# Redesigning a nanobody against a FeoA domain protein

The target was a FeoA domain protein from Candidatus Methanollivieraceae: MTSLNDVEPETTMIVDRIEGDIVIKANLNMVGIFEGVELTVVDTMAPPSKRELYVTTKIGEELVTIGRGLAGKILVS

The starting binder was this nanobody: QVQLQESGGGLVQAGGSLRLSCAASGNISIISYMGWYRQAPGKEREFVAAIVIFDPIDYADSVKGRFTISRDNAKNTVYLQMNSLKPEDTAVYYCASEAERYWGQGTQVTVSS

Predicted starting complex, target first:
Amino acid sequence: MTSLNDVEPETTMIVDRIEGDIVIKANLNMVGIFEGVELTVVDTMAPPSKRELYVTTKIGEELVTIGRGLAGKILVS
Amino acid sequence: QVQLQESGGGLVQAGGSLRLSCAASGNISIISYMGWYRQAPGKEREFVAAIVIFDPIDYADSVKGRFTISRDNAKNTVYLQMNSLKPEDTAVYYCASEAERYWGQGTQVTVSS
């Protein structure tokens, strides 16, 4: 089990746990991120400085970009 | 597929203002990222501003205090309000979404002295 932040691009993972309060979980649920969902990290952002700030995932046919602060609360395997 | 269309560019005198729009259409549930970029002739494309769902708004240092990004979720549109424009702001402005996988065709901004 690892943080979403540490997942290499083009890797498909399953969300095991979301850390944080009910507001954090509700916000992530609104964009399709919840326990048991399958997501694939996609290659992110040029310029390189923005890759440090954000991660983009594919869930089904949708792309979702979130800040790495939130991504660090998403544990996957 | 997401399609992005910029508008609102033009010629403006230094010290003036412009408001750019980036309208998103196509197969969209939620726009989680929208960024503005610009490219002057002979220079590399540079970041200007971004709005990211659940995160603080991000600005390049060169535009802080002068430019404001905002969104209208009902219209799937993001705006860039550009105030106190300088000749060095002259560039083609592009919007991009979702890890820069989708780009608009650009809108020209020319700031004359």

The site centred on target strand residues Tyr54, Thr56 and Glu62 through Gly67. Beside them lay a largely hydrophobic helical patch (Ile24, Asn27, Met30, Val31, Leu70) and the charged Lys50. Numbering runs sequentially along each chain, without an antibody scheme.

All structures and binding outcomes here were computed, and none was checked by experiment. Each round made replacements in the reference, the best binder so far, and was compared with it.

## Round 1: S32G

S32G was predicted to diminish binding sharply. Ser32, in CDR1, had rested against target Val64 and Thr65 and hydrogen-bonded to the Thr65 backbone. With glycine, no reliable complex emerged. Losing the hydroxyl and loosening the loop probably removed an anchor to the strand.

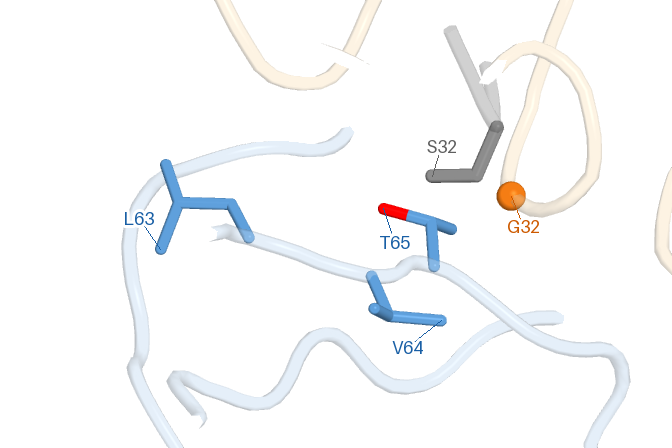
S32G is shown near target Leu63, Val64 and Thr65, with the old side chain gray, the new one orange and target residues blue. These views use one predicted model apiece and draw its polar contacts as dashes; the description keeps to bonds found in a majority of the models.

## Round 2: S32E + I53T + Y102R

This combination was predicted to weaken binding greatly. Ile53 (CDR2) had grazed target Val31, Thr65 and Ile66, while Tyr102 (CDR3) had leaned on target Leu63. The new binder could not be placed confidently. Glutamate may have fitted serine's niche poorly, although the other replacements could have contributed.

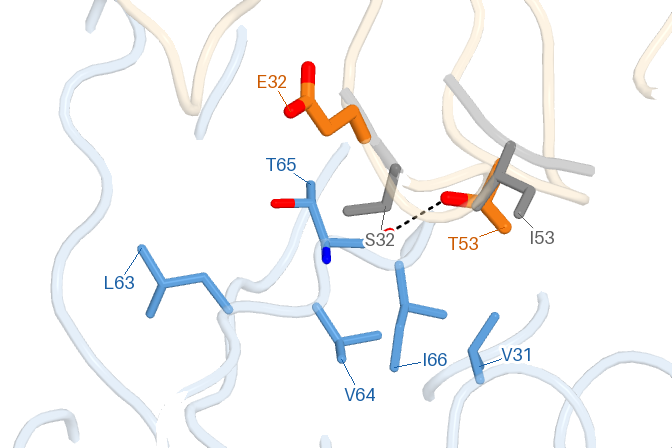
S32E and I53T are shown with target Val31, Val64, Thr65 and Ile66.

## Round 3: D55G

D55G left predicted binding about unchanged and was not kept. Asp55 (CDR2) had only brushed target Tyr54 and Gly67, and glycine made no lasting contact. Binder Pro56 gained a backbone hydrogen bond to target Tyr54 as binder Asp58 lost its own bond to that residue, suggesting an even trade.

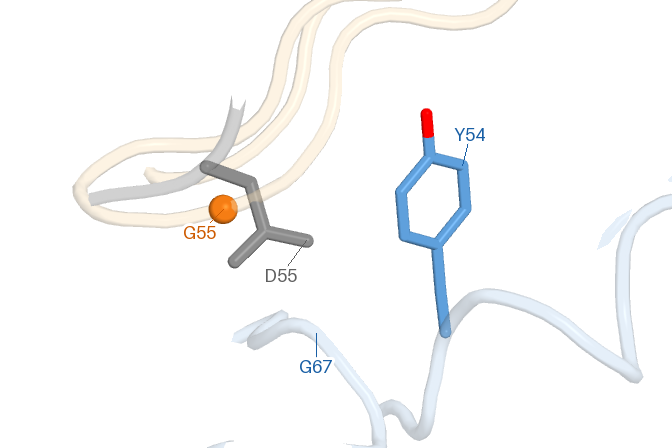
D55G is shown with target Tyr54 and Gly67.

## Round 4: S29K + S32Y + F54W

These replacements were predicted to diminish binding. Ser29 (CDR1) had hydrogen-bonded to target Glu62, and Phe54 (CDR2) had covered target Asn27, Met30, Val31 and Leu70. All three side chains grew, so crowding was plausible, but the pose was too uncertain to tell.

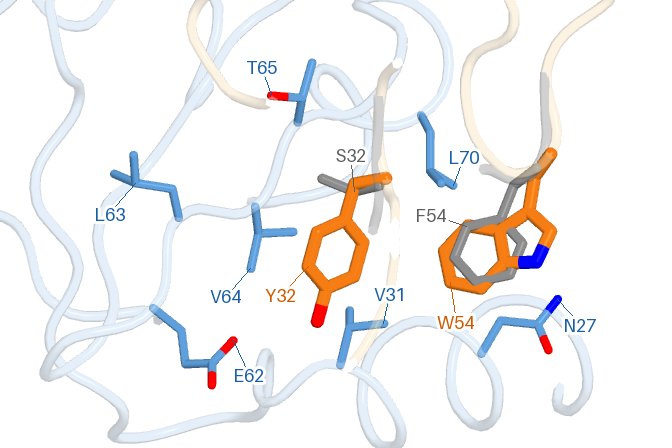
F54W and S32Y are shown with target Asn27, Val31, Thr65 and Leu70.

## Round 5: I53S + F54G + R101Y

Together, these were predicted to weaken binding severely. No dependable pose remained. Serine and glycine stripped CDR2 of hydrophobic surface facing the helical patch, a likely cost. Arg101 (CDR3) had lain against target Val42 and Leu63, and its share in the result was unclear.

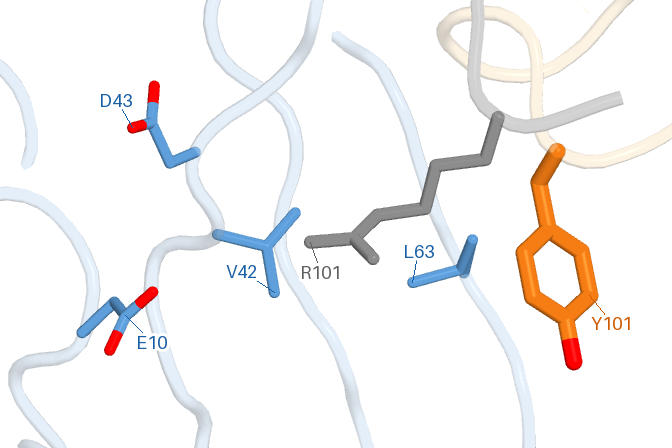
R101Y is shown with target Val42, Asp43 and Leu63.

## Round 6: Y33F + V52I + R101Y

Predicted binding held roughly steady, and the reference stayed. In CDR1, Phe33 kept tyrosine's contacts with target Tyr54 and Thr65 but lost Met45. In CDR2, Ile52 retained valine's contact with target Tyr54 and added Ile66. Tyr101 still met target Val42 and Leu63, suggesting that arginine's charge mattered less than its nonpolar stem.

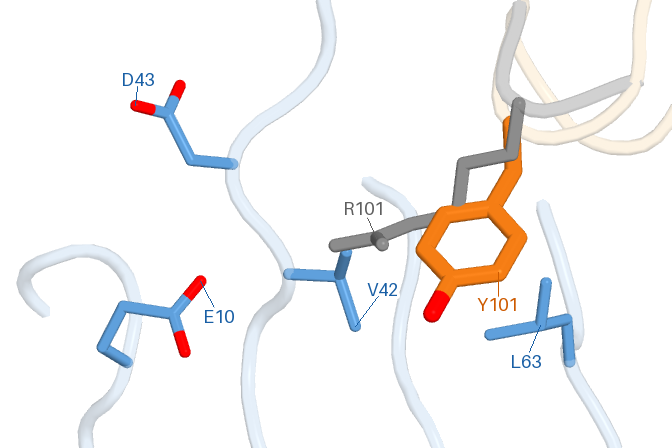
R101Y is shown beside target Glu10, Val42 and Leu63.

## Round 7: S32Y + F54L + D55Y

This set was predicted to diminish binding substantially. The model offered no trustworthy arrangement. Leu54 remained hydrophobic, while tyrosines replaced small residues beside target Thr65 and Gly67. Bulk at position 32 was again a suspect, though it was not isolated.

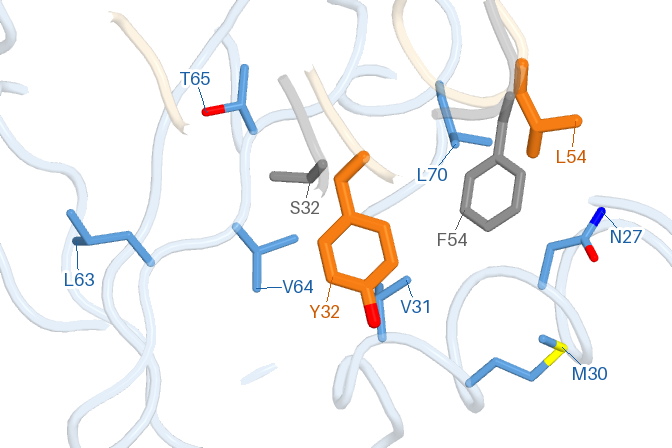
S32Y and F54L are shown with target Met30, Val31, Thr65 and Leu70.

## Round 8: S29G + V52W + E98N

The trio was predicted to weaken binding markedly. Glu98 (CDR3) had touched target Leu63 and hydrogen-bonded to Thr65. The shorter asparagine may have fallen short, glycine could not repeat Ser29's side-chain chemistry, and tryptophan may have crowded target Tyr54. An unresolved pose left these possibilities open.

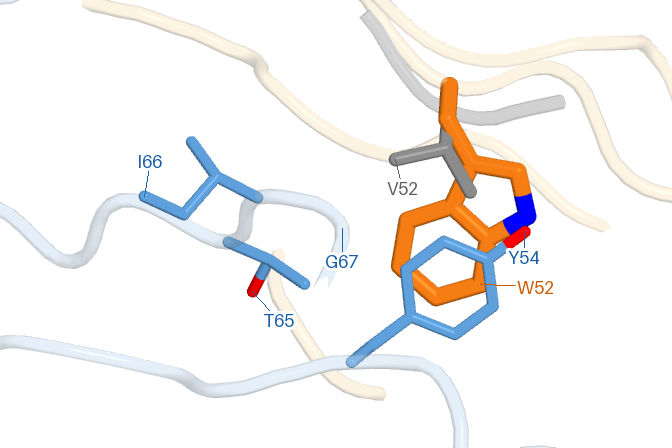
V52W is shown with target Tyr54, Thr65 and Ile66.

## Round 9: F54W + D58I + R101S

These changes were predicted to diminish binding. Asp58 (CDR2) had formed a salt bridge with target Lys50 and a hydrogen bond with target Tyr54, and isoleucine's side chain could supply neither. Ser101 also offered less surface to target Leu63. Without a credible complex, these effects could not be separated from that of Trp54.

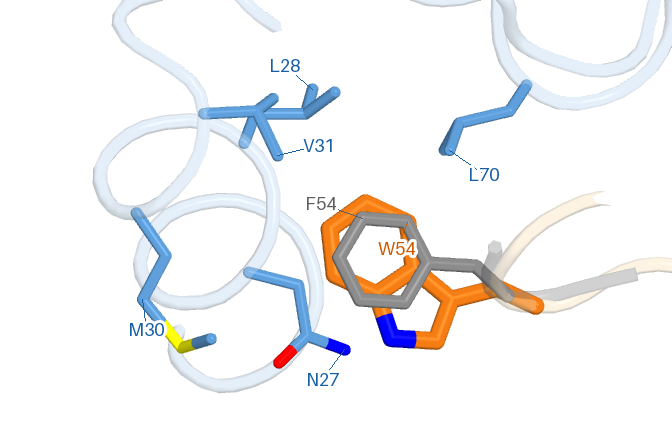
F54W is shown with target Asn27, Met30, Val31 and Leu70.

## Round 10: Y33G + D58I + Y102L

The model predicted that this combination would weaken binding. It found no convincing placement. Gly33 removed a ring that had touched target Met45, Tyr54 and Thr65, Ile58 again removed the charge facing target Lys50, and Leu102 reshaped the surface near target Leu63. Any of these might have mattered.

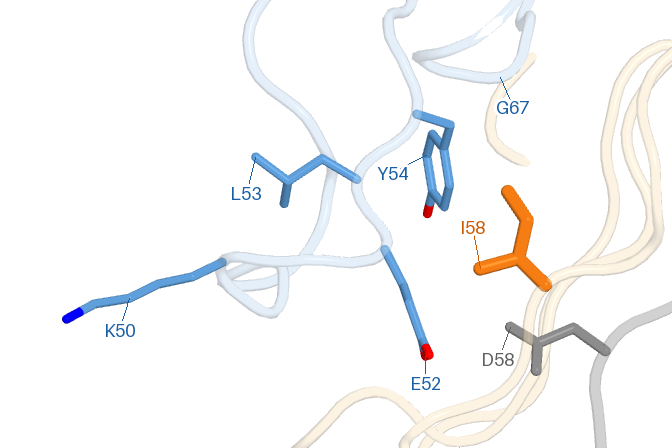
D58I is shown with target Lys50, Leu53 and Tyr54.

## Round 11: S32Y + V52W + E100Y

A large drop in binding was predicted for these replacements. Glu100 (CDR3) had nestled against target Met45 and Ala46, hydrogen-bonding to the latter's backbone. Three added aromatic side chains may have overfilled the interface, whose geometry became uncertain.

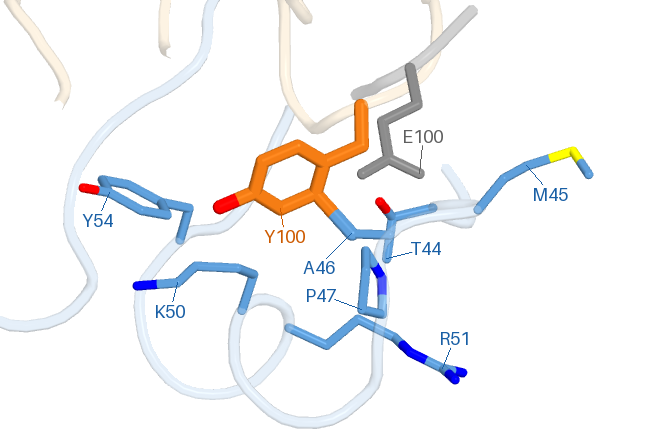
E100Y is shown with target Met45, Ala46 and Lys50.

## Round 12: S29H

S29H made little difference to predicted binding and was set aside. Histidine lay against target Glu62, where serine had made a hydrogen bond. The ring's contact apparently compensated for the lost bond.

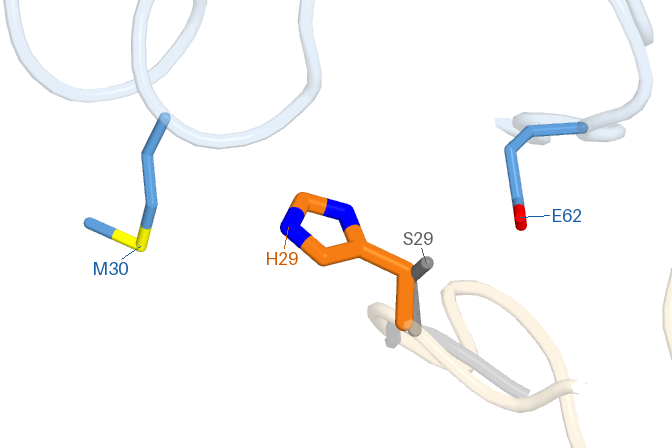
S29H is shown with target Met30 and Glu62.

## Round 13: S29H + D55G + E98Q

This combination was predicted to strengthen binding and became the reference. Gln98 hydrogen-bonded to target Glu62, giving up glutamate's contacts with target Leu63 and Thr65. His29 and Gly55 touched the target only lightly. Binder Tyr37, in the framework, gained a hydrogen bond to target Lys50, and binder Phe54 formed a backbone bond with target Gly67, while binder Asp58 lost its salt bridge and hydrogen bond.

A neutral amide should suit the acidic Glu62 better than another carboxylate. Still, although S29H and D55G had each been neutral alone, E98Q was never tested separately, so the gain belonged to the set.

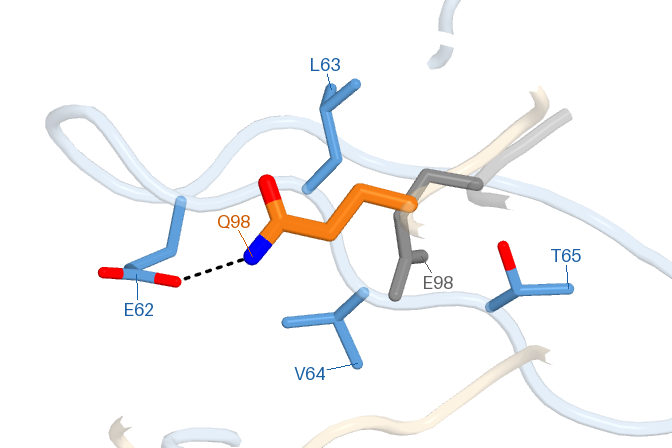
E98Q is shown with target Glu62, Leu63 and Thr65.

## Round 14: Q98F

Q98F was predicted to weaken binding. Phenylalanine could not replace glutamine's hydrogen bond to target Glu62 and found no stable contact. The new bonds from binder Tyr37 and Phe54 also vanished, and the return of the Asp58 salt bridge did not compensate. Position 98 appeared to need a polar partner for the strand.

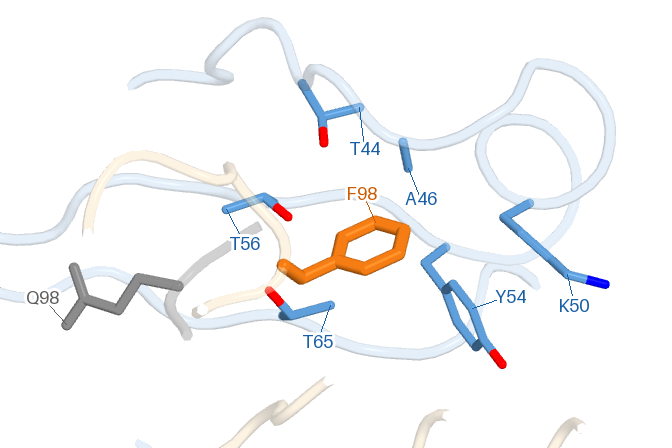
Q98F is shown near target Tyr54, Thr56 and Thr65, with the old binder laid onto the new pose.

## Round 15: R101G

Trimming this position to glycine was predicted to diminish binding. Arginine's contact with target Leu63 disappeared, as did the bonds from binder Tyr37 and Phe54. Since tyrosine had been tolerated in round 6, the likely requirement was a side chain large enough to cover Leu63.

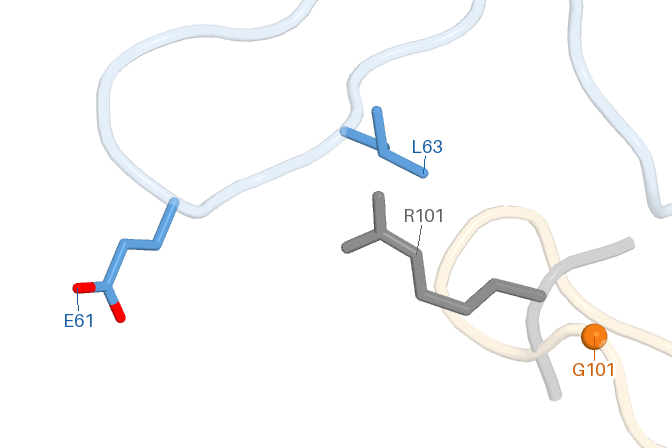
R101G is shown with target Glu61 and Leu63.

## Round 16: I31P

I31P was predicted to boost binding and was carried forward. Neither residue at this CDR1 position made sustained contact with the target. However, binder Ile28 gained packing and a backbone hydrogen bond with target Glu62, and binder His29 reached target Val31. Ser32 lost its packing on the strand but kept its hydrogen bond, while Tyr37 lost its bond to target Lys50. Proline restricts the backbone, so it may have helped by shaping the loop.

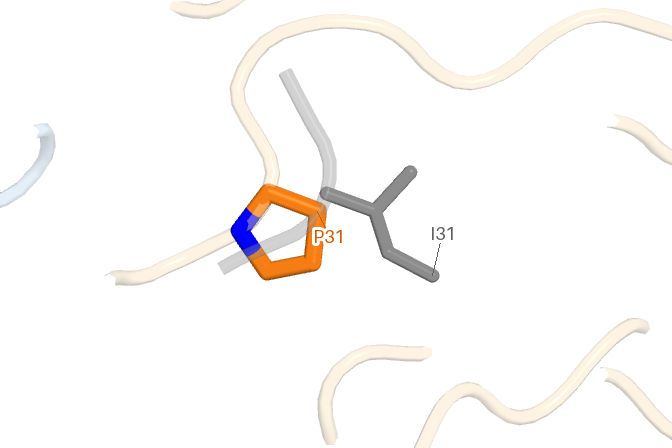
I31P is shown, with no target residue close enough to draw.

## Round 17: S32G + D58L + R101D

These replacements were predicted to weaken binding drastically. No well-defined complex survived. Ser32 had still been bonded to the target's Thr65 backbone, Asp58 had rested on target Leu53, and Arg101 had contacted target Leu63 and the Glu61 backbone. S32G had been costly alone, and aspartate near the acidic Glu61 may have added repulsion.

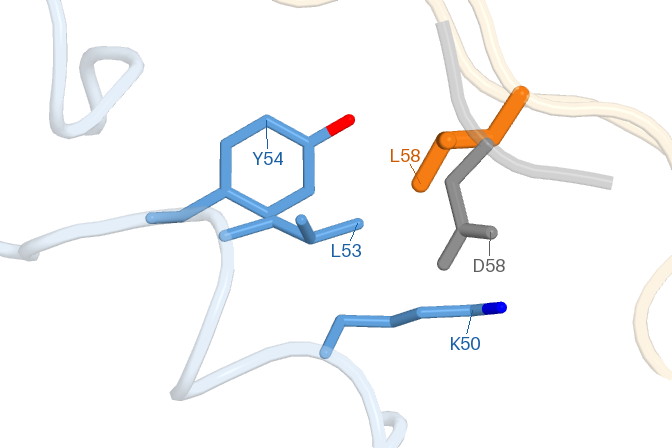
D58L is shown with target Lys50, Leu53 and Tyr54.

## Round 18: I28L + Y33D + F54L

The three were predicted to strengthen binding, giving a new reference. Leu28 (CDR1) kept the backbone bond to target Glu62 without isoleucine's packing. Asp33 retained target Thr65 but lost Met45. Leu54 kept phenylalanine's contacts with target Ile24 and Leu70 and added Asn27. Binder Ile30 reached target Val31 and Ser32 regained its strand packing, though His29 lost a hydrogen bond to target Glu62.

Smaller side chains may have allowed closer seating, but no replacement was isolated, and F54L had also belonged to the unfavorable set in round 7.

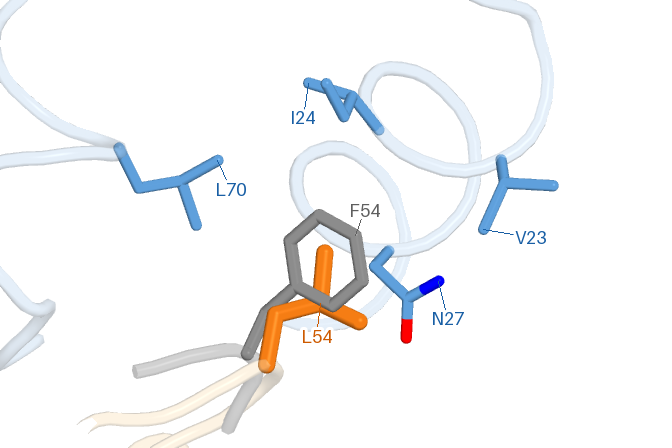
F54L is shown with target Val23, Ile24, Asn27 and Leu70.

## What the predictions favor

The best design carried I28L + S29H + I31P + Y33D + F54L + D55G + E98Q. It was predicted to bind far more strongly than the starting nanobody, with a confidently modelled interface.

Its sequence was: QVQLQESGGGLVQAGGSLRLSCAASGNLHIPSDMGWYRQAPGKEREFVAAIVILGPIDYADSVKGRFTISRDNAKNTVYLQMNSLKPEDTAVYYCASQAERYWGQGTQVTVSS

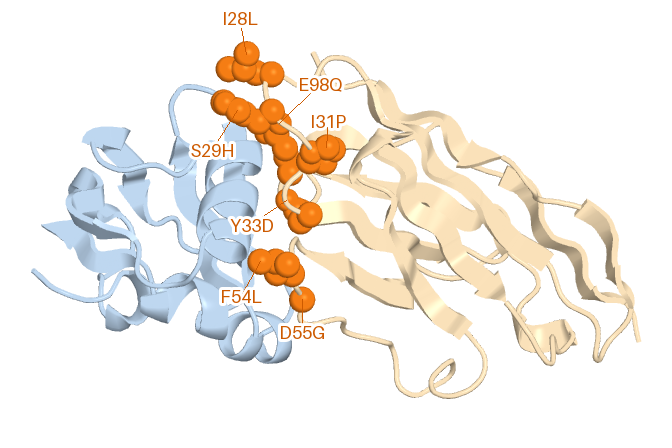
The whole final complex is shown with the target pale blue, the binder pale orange and side chains that differ from the start as orange spheres.

Along the target's Glu62 to Thr65 strand, the predictions favored a small hydrogen-bonding serine at binder position 32, a polar glutamine at 98 and a substantial side chain at 101 to cover target Leu63. Proline at 31 appeared to support CDR1 indirectly.

At the target's helical patch, they favored moderately sized hydrophobic residues, with binder Ile30 and Ile53 against target Val31, and binder Leu54 against target Ile24 and Leu70. Binder Val52 and Pro56 met target Tyr54, and framework Tyr37 and Phe47 met target Lys50. Position 33 did not require a ring.

The clearest things to avoid were glycine at 32 or 101 and phenylalanine at 98, each predicted to weaken binding alone. Larger residues at 32, tryptophan at 52 or 54, and hydrophobic residues at 58 were also disfavored, though only ever in combination with other replacements.